# Reading a nanobody interface on an FMN-dependent quinone reductase

One tyrosine gives this site its character. It sits on a strand of the target, between a serine and nearby prolines, and offers a binder both an aromatic ring and a polar group. What should a nanobody place against it, and around it?

The target is the FMN-dependent NADH:quinone oxidoreductase from Bradyrhizobium sp., an enzyme that passes electrons from NADH to quinones. The binder is a nanobody, numbered sequentially along the chain shown. Nothing here was made or tested in a laboratory: the structures and the binding outcomes are all computed predictions.

Target sequence: MKLLHIDSSIAGVGSVTRELSAEIVALLKGADKSWNVIYRDLVAEPLSHLTGGYLAALQGAPADQAVQADVGAGLAVMEDFLAADVIVIGAPMYNFGVPSQLKAWIDRLAVPGKTFSYGEHGPVGLCKGKKVIVASARGGIFSAGSPLAALDHQENYLLSFFGFLGIAEISFVRAEGVALGPVVRAKAIAAAKEHAAKLAA

Starting nanobody: QVQLQESGGGLVQPGGSLRLSCAASGFRVSRSELRWYRQAPGEEREFVAFIGGLDGSTNYADSVKGRFTISRDNGKNTLYLQMNSLKPEDTAVYFCVAALMPFIESWGQGTQVTVSS

Co-folded model of the target and the binder:
Amino acid sequence: MKLLHIDSSIAGVGSVTRELSAEIVALLKGADKSWNVIYRDLVAEPLSHLTGGYLAALQGAPADQAVQADVGAGLAVMEDFLAADVIVIGAPMYNFGVPSQLKAWIDRLAVPGKTFSYGEHGPVGLCKGKKVIVASARGGIFSAGSPLAALDHQENYLLSFFGFLGIAEISFVRAEGVALGPVVRAKAIAAAKEHAAKLAA
Amino acid sequence: QVQLQESGGGLVQPGGSLRLSCAASGFRVSRSELRWYRQAPGEEREFVAFIGGLDGSTNYADSVKGRFTISRDNGKNTLYLQMNSLKPEDTAVYFCVAALMPFIESWGQGTQVTVSS
Repeated sequence: MKLLHIDSSIAGVGSVTRELSAEIVALLKGADKSWNVIYRDLVAEPLSHLTGGYLAALQGAPADQAVQADVGAGLAVMEDFLAADVIVIGAPMYNFGVPSQLKAWIDRLAVPGKTFSYGEHGPVGLCKGKKVIVASARGGIFSAGSPLAALDHQENYLLSFFGFLGIAEISFVRAEGVALGPVVRAKAIAAAKEHAAKLAA
Repeated sequence: QVQLQESGGGLVQPGGSLRLSCAASGFRVSRSELRWYRQAPGEEREFVAFIGGLDGSTNYADSVKGRFTISRDNGKNTLYLQMNSLKPEDTAVYFCVAALMPFIESWGQGTQVTVSS
């Protein structure tokens, strides 16, 4: 079984999502020894912004050496994604959305004929059977029923994007309020780890 | 630059045949998911046919199954729609389309097909 582990936090030591994503992966490996883990740190090794040249070259257009290298990076991202049975994503909320480094990775994943296709009744996702677990963190409180819930373009975006690819099983292991003081932060992390343990069982 | 140009439309009597062509430049039809759509006056654009993937899989709208055939010539970098047993209901502007991203596509300018006595 293949597990793809993605981190996207710009913080180093002390990153909540790096801590949670590592915990989720450790728990999954503890429950099933067969996992082969592929790791990508999207901050340490970022992908380029999506370009028109990249899209044309992916479809067979001639490309200079820089665009060819970018296509190679995108194909490697796609290969790891298609091979994975479970994807664990560290995704902090930055400016109500996903990190820009994570968005650049996402821009490599929606490819006609590989992850979605057009049928008679419109687009159909091709990634059935994959599971996504998001280590989700936010400085404030954005969960359903809170005053800021309508501003959560991070988890709602990820849900919509992976849903479009046909991924029905997406879970959010969430730590929120992590900027509201050390007691709130510690409580949020502990609760998220309990949730992760239940998902891994 | 991705470009698509349709040709082969025209006036034809019911029961007749036409072959539409879609010349592609700036990409390879062999690497692309490609579709034909049509639009009758005052109507929404309607799916007609699809070809794609490495296996060359095809799908057709129910209204054209058995009458229309989508194909491509990789050497000429051209998509085709063979239309047989044409009916007045097939009268429309026909467009070829190449998918680049979800809901980001390259469209041709269209070619008119008119089926009437």

The tyrosine is the target's Y118. In the starting model, the binder's CDR1 reaches Q59, G113, S117 and Y118 of the target, while its CDR3 covers a largely nonpolar stretch that includes L55, P112, F116 and F164. Each step below mutates the parent sequence, meaning the best design so far.

## 1. S32N with F50W

Problem: Position 32 is in CDR1 and position 50 in CDR2. Predict the consequence of S32N plus F50W for target engagement.

Solution: Probably weaker engagement, so the parent sequence stays as it is. Yet the modelled contacts grow. S32 hydrogen-bonds to the target's Q59; N32 keeps that bond, adds one to the Q59 backbone and packs against the residue. F50 only grazes S117 and Y118, whereas W50 packs on Y118 and hydrogen-bonds to its backbone. The contacts therefore don't explain the loss, and the pair can't be separated.

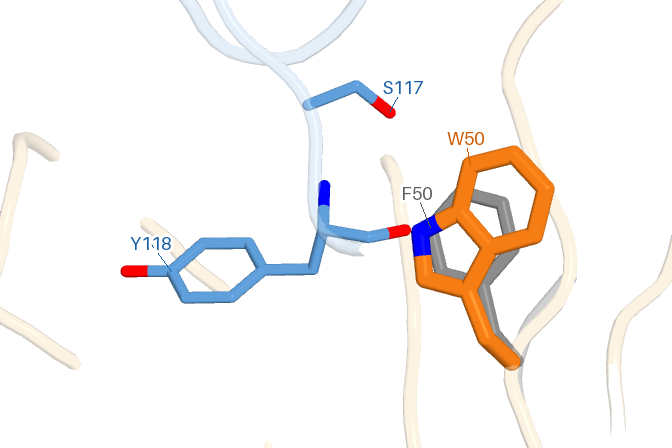
Close-up of F50W near the target's S117 and Y118, with the old side chain in gray, the new one in orange and the target's residues in blue. Here and below, any dashes link polar atoms that lie close in one sampled model; the discussion ignores those that don't recur across predictions.

## 2. L54A with L100W

Problem: We are asked to check a pair, L54A in CDR2 and L100W in CDR3. Is this version a better binder than the parent sequence?

Solution: Yes, it is the better binder by prediction, and both mutations carry forward. Position 54 has no steady target contact before or after. At position 100, leucine only brushes L55, Q59 and P112, while tryptophan packs firmly on L55 and Q59. A99 also gains a backbone hydrogen bond to Q59, though F27 stops packing there. A likely reason is that the large aromatic side chain covers more of the target, but this step alone doesn't divide the credit.

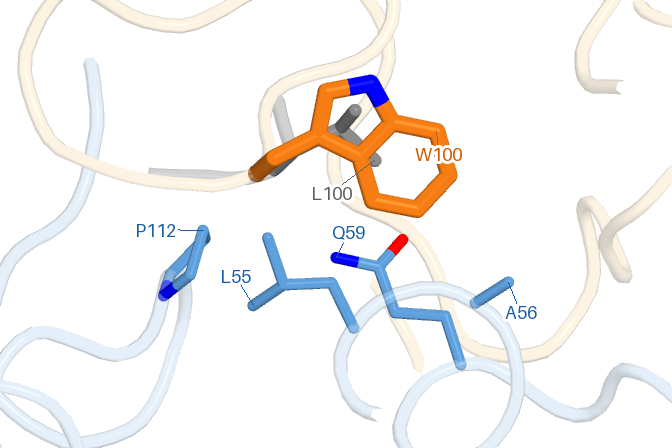
Close-up of L100W near the target's L55, A56, Q59 and P112.

## 3. A99L

Problem: Position 99 lies in CDR3, beside the new tryptophan. Does A99L leave the binding affinity intact?

Solution: No, the predicted affinity drops, and A99 stays. The surprise is that L99 keeps everything A99 has, namely the backbone hydrogen bond to Q59 and packing on P112 and Y118, and adds F116. The changes elsewhere are mixed: F103 gains packing on Y118, but E33 loses its hydrogen bond to the G113 backbone and its packing on G113, and F50 no longer packs on Y118. Perhaps the bulkier leucine crowds its surroundings in this parent sequence.

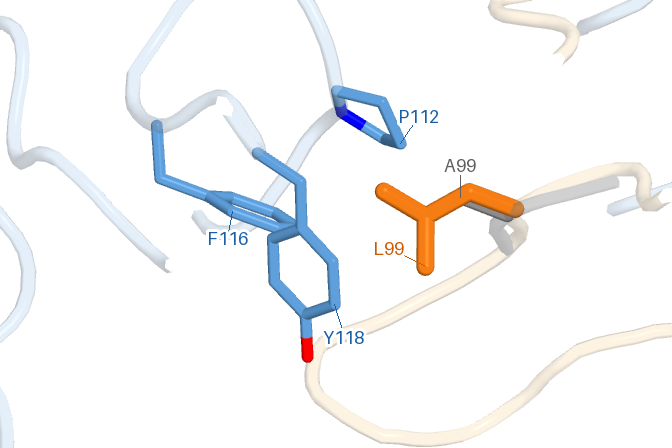
Close-up of A99L near the target's P112, F116 and Y118.

## 4. R31A

Problem: R31 is a long, charged CDR1 residue. Is R31A likely to hurt the interaction with the target?

Solution: No, the interaction probably stays about the same, and the parent sequence is kept. R31 packs on the target's Q59, and so does A31. The inference is that this contact needs neither the length nor the charge of arginine.

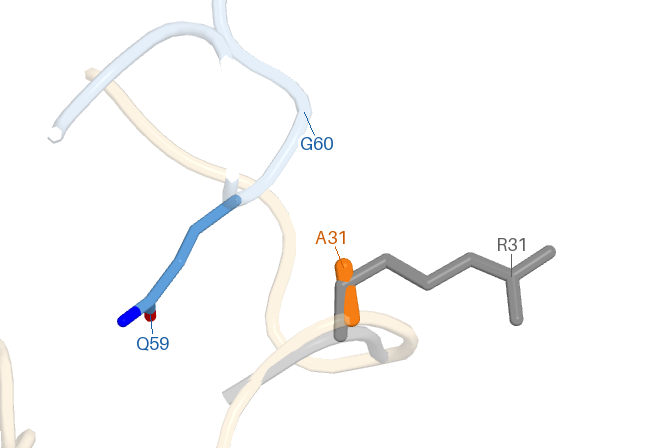
Close-up of R31A near the target's Q59 and G60.

## 5. R31A with A99L

Problem: Now combine the last two mutations. Predict the consequence of R31A plus A99L for target engagement.

Solution: Probably weaker engagement, so neither is carried forward. A31 still packs on Q59, and L99 again adds F116 to its contacts. Elsewhere, F103 loses its packing on P123 and E105 its hydrogen bond to Y118. We have seen each mutation alone in this same parent sequence: R31A is close to neutral and A99L is unfavorable. The pair behaves as those two results suggest, with the cost following A99L.

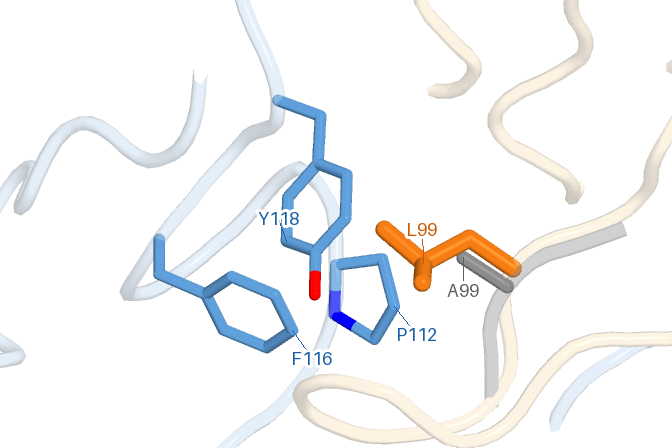
Close-up of A99L, from the pair with R31A, near the target's P112, F116 and Y118.

## 6. F50L with P102G

Problem: One mutation is in CDR2, the other in CDR3. Is the version with F50L and P102G a better binder than the parent sequence?

Solution: No, it is predicted to be a much poorer binder, and it is dropped. In the parent sequence F50 packs on Y118, and P102 packs on the target's A110, F116 and F164. The model of the variant is too uncertain for its new contacts to be read. Glycine has no side chain to fill the place of P102, which may matter in so nonpolar a spot, but F50L changes at the same time and could share the blame.

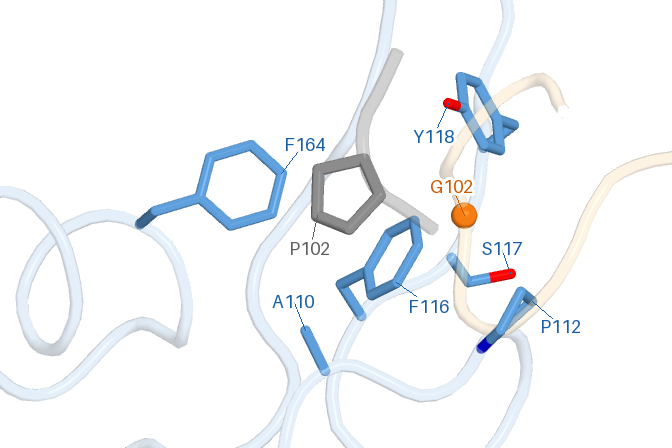
Close-up of P102G, laid onto the earlier design's pose, near the target's A110, P112, F116, S117, Y118 and F164.

## 7. R31Q with W100L

Problem: Here W100 goes back to leucine while R31 becomes glutamine. Does the pair leave the binding affinity intact?

Solution: No, the predicted affinity drops, and the parent sequence keeps both residues. W100 packs on L55 and Q59; L100 merely skims them and P112. Q31 also has a looser hold on Q59 than R31 does, although F27 regains packing there. The smaller leucine probably covers less of the target, in keeping with step 2, but R31Q is never seen alone, so its share is unknown.

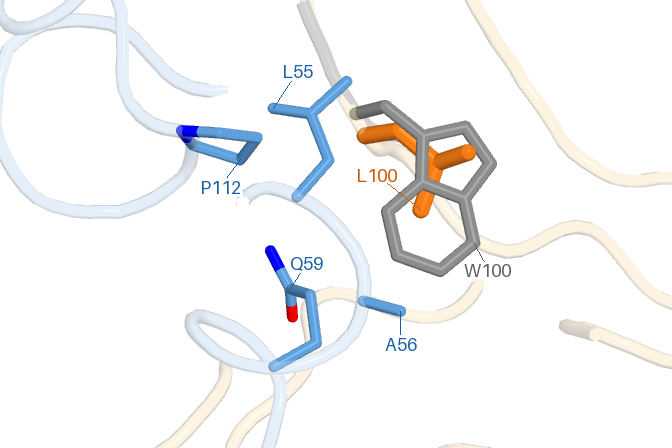
Close-up of W100L near the target's L55, A56, Q59 and P112.

## 8. R31K

Problem: Suppose position 31 keeps its positive charge but changes shape. Is R31K likely to hurt the interaction?

Solution: No, the interaction is predicted to stay about the same, and R31 remains. K31 packs on Q59 as arginine does and also reaches G60. With alanine and lysine both close to neutral here, the charge at this position seems to count for little.

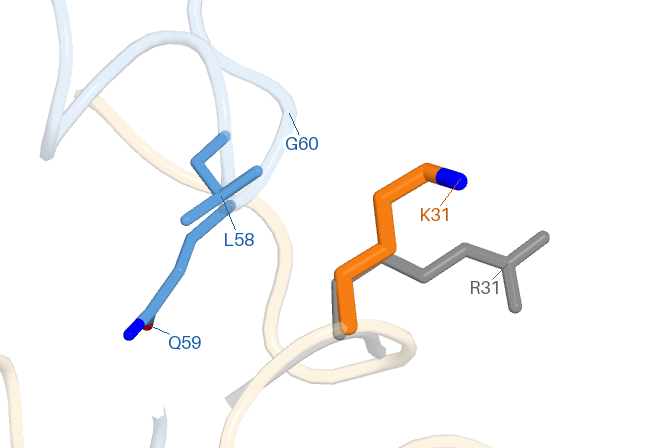
Close-up of R31K near the target's L58, Q59 and G60.

## 9. R35Y with F50W

Problem: R35 sits in CDR1 and packs on the target's tyrosine. Predict the consequence of R35Y plus F50W for target engagement.

Solution: Probably no real change, so neither mutation is kept. Y35 still packs on Y118 and adds a hydrogen bond to its backbone. A61 now packs on E120, and E105 on Y118. Against this, W50 has no steady contact where F50 packs on Y118, and E33 loses its hydrogen bonds to S117 and to the G113 backbone, along with its packing on S117. Gains and losses may offset each other, but the pair hides what each mutation does.

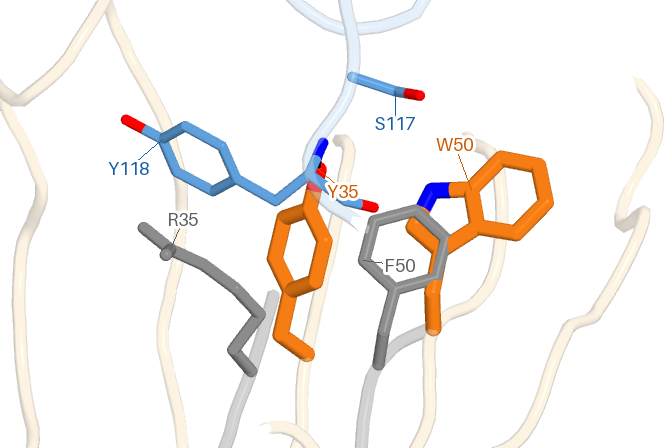
Close-up of R35Y and F50W near the target's S117 and Y118.

## 10. R35Y with A99L

Problem: The same tyrosine now comes with the leucine of step 3. Is this version a better binder than the parent sequence?

Solution: Yes, it is the better binder by prediction, and both mutations join the parent sequence. Y35 packs on Y118 and hydrogen-bonds to S117 and to the Y118 backbone. L99 keeps its backbone hydrogen bond to Q59 and packs on P112, F116 and Y118. A61 gains packing on E120, and E105 on Y118. There are losses too: E33 gives up its hydrogen bond to the G113 backbone and its packing on S117, and F50 its packing on Y118. Since A99L alone is unfavorable in this same parent sequence, the leucine appears to depend on its partner. R35Y alone is untested.

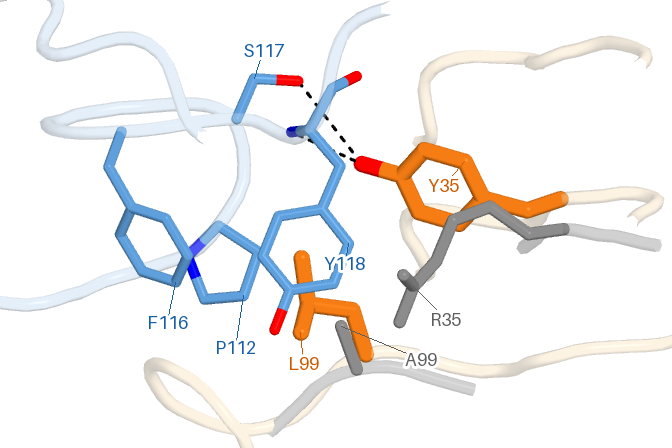
Close-up of A99L and R35Y near the target's P112, F116, S117 and Y118.

## 11. A54G

Problem: Return to position 54 in CDR2. Does A54G leave the binding affinity intact?

Solution: Yes, the predicted affinity is roughly intact, and A54 stays. Neither alanine nor glycine makes a steady contact with the target, so a small change in size has little to act on.

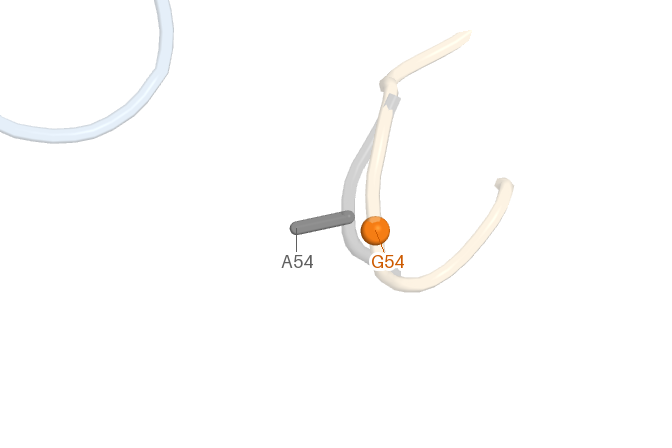
Close-up of A54G, with no target residue close enough to be drawn.

## 12. F50V

Problem: F50 now only grazes the target's S117. Is F50V likely to hurt the interaction?

Solution: No, it should actually help, according to the prediction, and V50 enters the parent sequence. The direct contact remains slight, shifting from S117 to Y118. The clearer change is at E33, which regains its hydrogen bond to the G113 backbone while losing its packing on G113. Perhaps the smaller valine leaves its neighbors more room, though the contacts give only partial support for that.

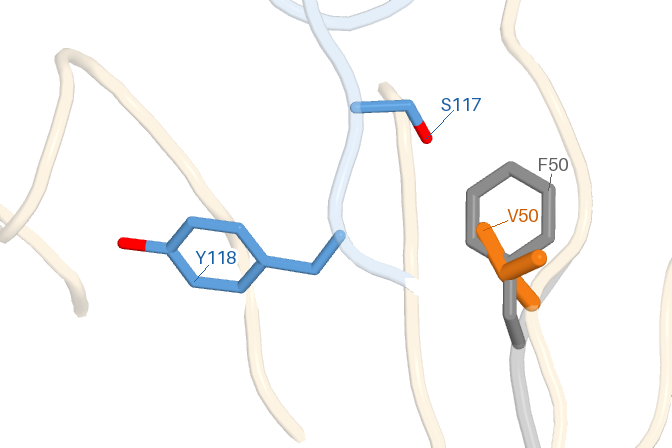
Close-up of F50V near the target's S117 and Y118.

## 13. F27I with E105L

Problem: Two nonpolar replacements arrive together, one in CDR1 and one in CDR3. Predict the consequence of F27I plus E105L for target engagement.

Solution: Probably weaker engagement, so both are left behind. I27 packs on Q59, which F27 only touches lightly, and W100 gains packing on A56. E105, however, hydrogen-bonds to Y118 and packs on it, while L105 barely reaches it. Leucine's nonpolar side chain can't replace that hydrogen bond, a plausible reason for the loss, though the two mutations aren't separated.

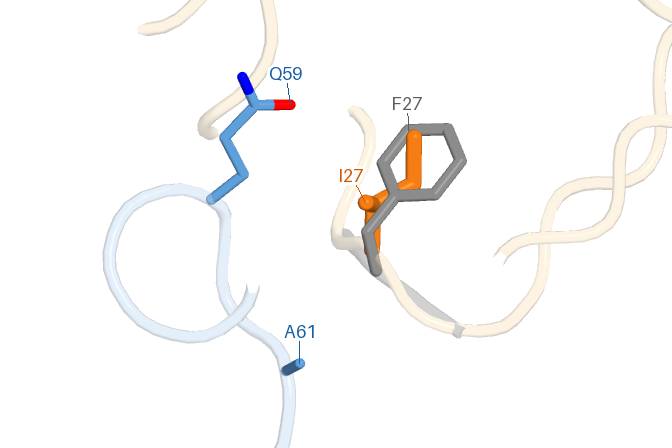
Close-up of F27I near the target's Q59 and A61.

## 14. R31A with Y35R

Problem: This pair restores the original arginine at position 35 and shortens position 31. Is it a better binder than the parent sequence?

Solution: No, it is predicted to be a much poorer binder, and the parent sequence stands. R35 still packs on Y118 and hydrogen-bonds to its backbone, but the bond from Y35 to S117 is gone. A31 keeps the packing on Q59 but loses R31's packing on G60 and its hydrogen bond to the L58 backbone. Contacts from A61 to E120, L99 to Q59 and F103 to P123 vanish as well. R31A is near neutral in an earlier parent sequence, where R31 has no such hydrogen bond, so the blame can't be assigned with certainty.

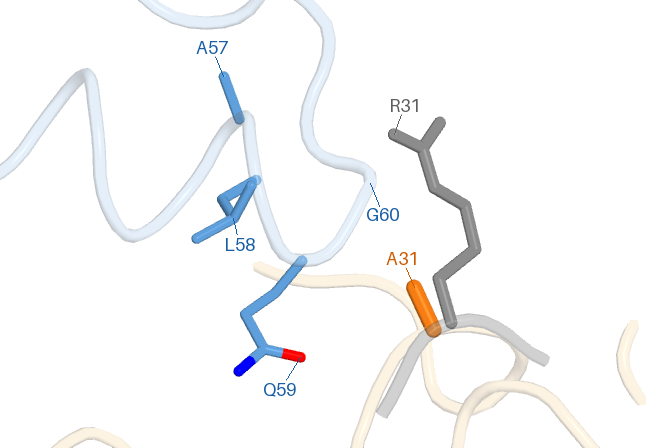
Close-up of R31A near the target's A57, L58, Q59 and G60.

## 15. E33L

Problem: E33 is the acidic residue of CDR1 facing G113 and S117. Does E33L leave the binding affinity intact?

Solution: No, the predicted affinity drops sharply, and E33 is retained. L33 packs on P112, G113 and S117, so the contact surface is still there. What disappears is the pair of hydrogen bonds, to S117 and to the G113 backbone. A nonpolar side chain can't make them, which is the likely reason for the loss.

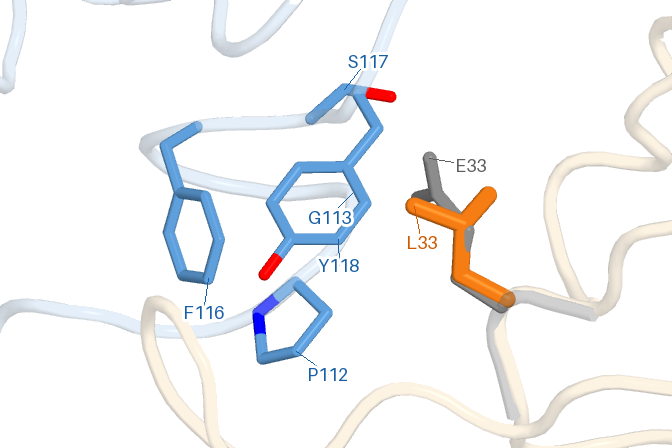
Close-up of E33L near the target's P112, G113, F116, S117 and Y118.

## What this target wants from a binder

The best design is the parent sequence left after step 12. It carries R35Y, F50V, L54A, A99L and L100W, and is predicted to bind far better than the starting nanobody.

Final nanobody: QVQLQESGGGLVQPGGSLRLSCAASGFRVSRSELYWYRQAPGEEREFVAVIGGADGSTNYADSVKGRFTISRDNGKNTLYLQMNSLKPEDTAVYFCVALWMPFIESWGQGTQVTVSS

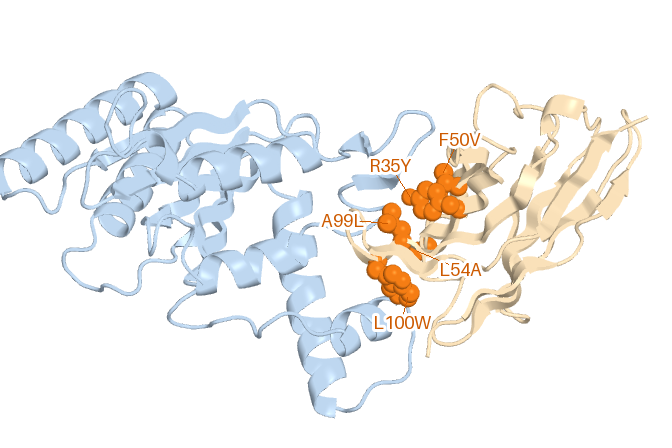
The whole final complex, with the target in pale blue, the binder in pale orange and the side chains that differ from the start as orange spheres.

For the polar part of the site, the predictions favor an acidic residue at binder position 33, hydrogen-bonded to S117 and the G113 backbone; the leucine swap there is the clearest single warning. They also favor tyrosine at 35, against Y118 and S117, although it is only ever tested with a partner. Glutamate at 105 looks worth keeping for its hydrogen bond to Y118, with the same doubt.

For the nonpolar part, a large aromatic at 100 suits L55 and Q59, and proline at 102 fits among A110, F116 and F164; both lessons come from paired mutations. Leucine at 99 is favored alongside Y35, but not beside R35.

Position 50 favors a small valine over phenylalanine. Position 54 tolerates alanine or glycine, and 31 tolerated alanine or lysine before the later changes. Above all, the predictions advise against trading a hydrogen-bonding side chain for a greasy one just because the packing survives, and against counting contacts as proof of improvement: steps 1 and 3 both add some and still fare worse.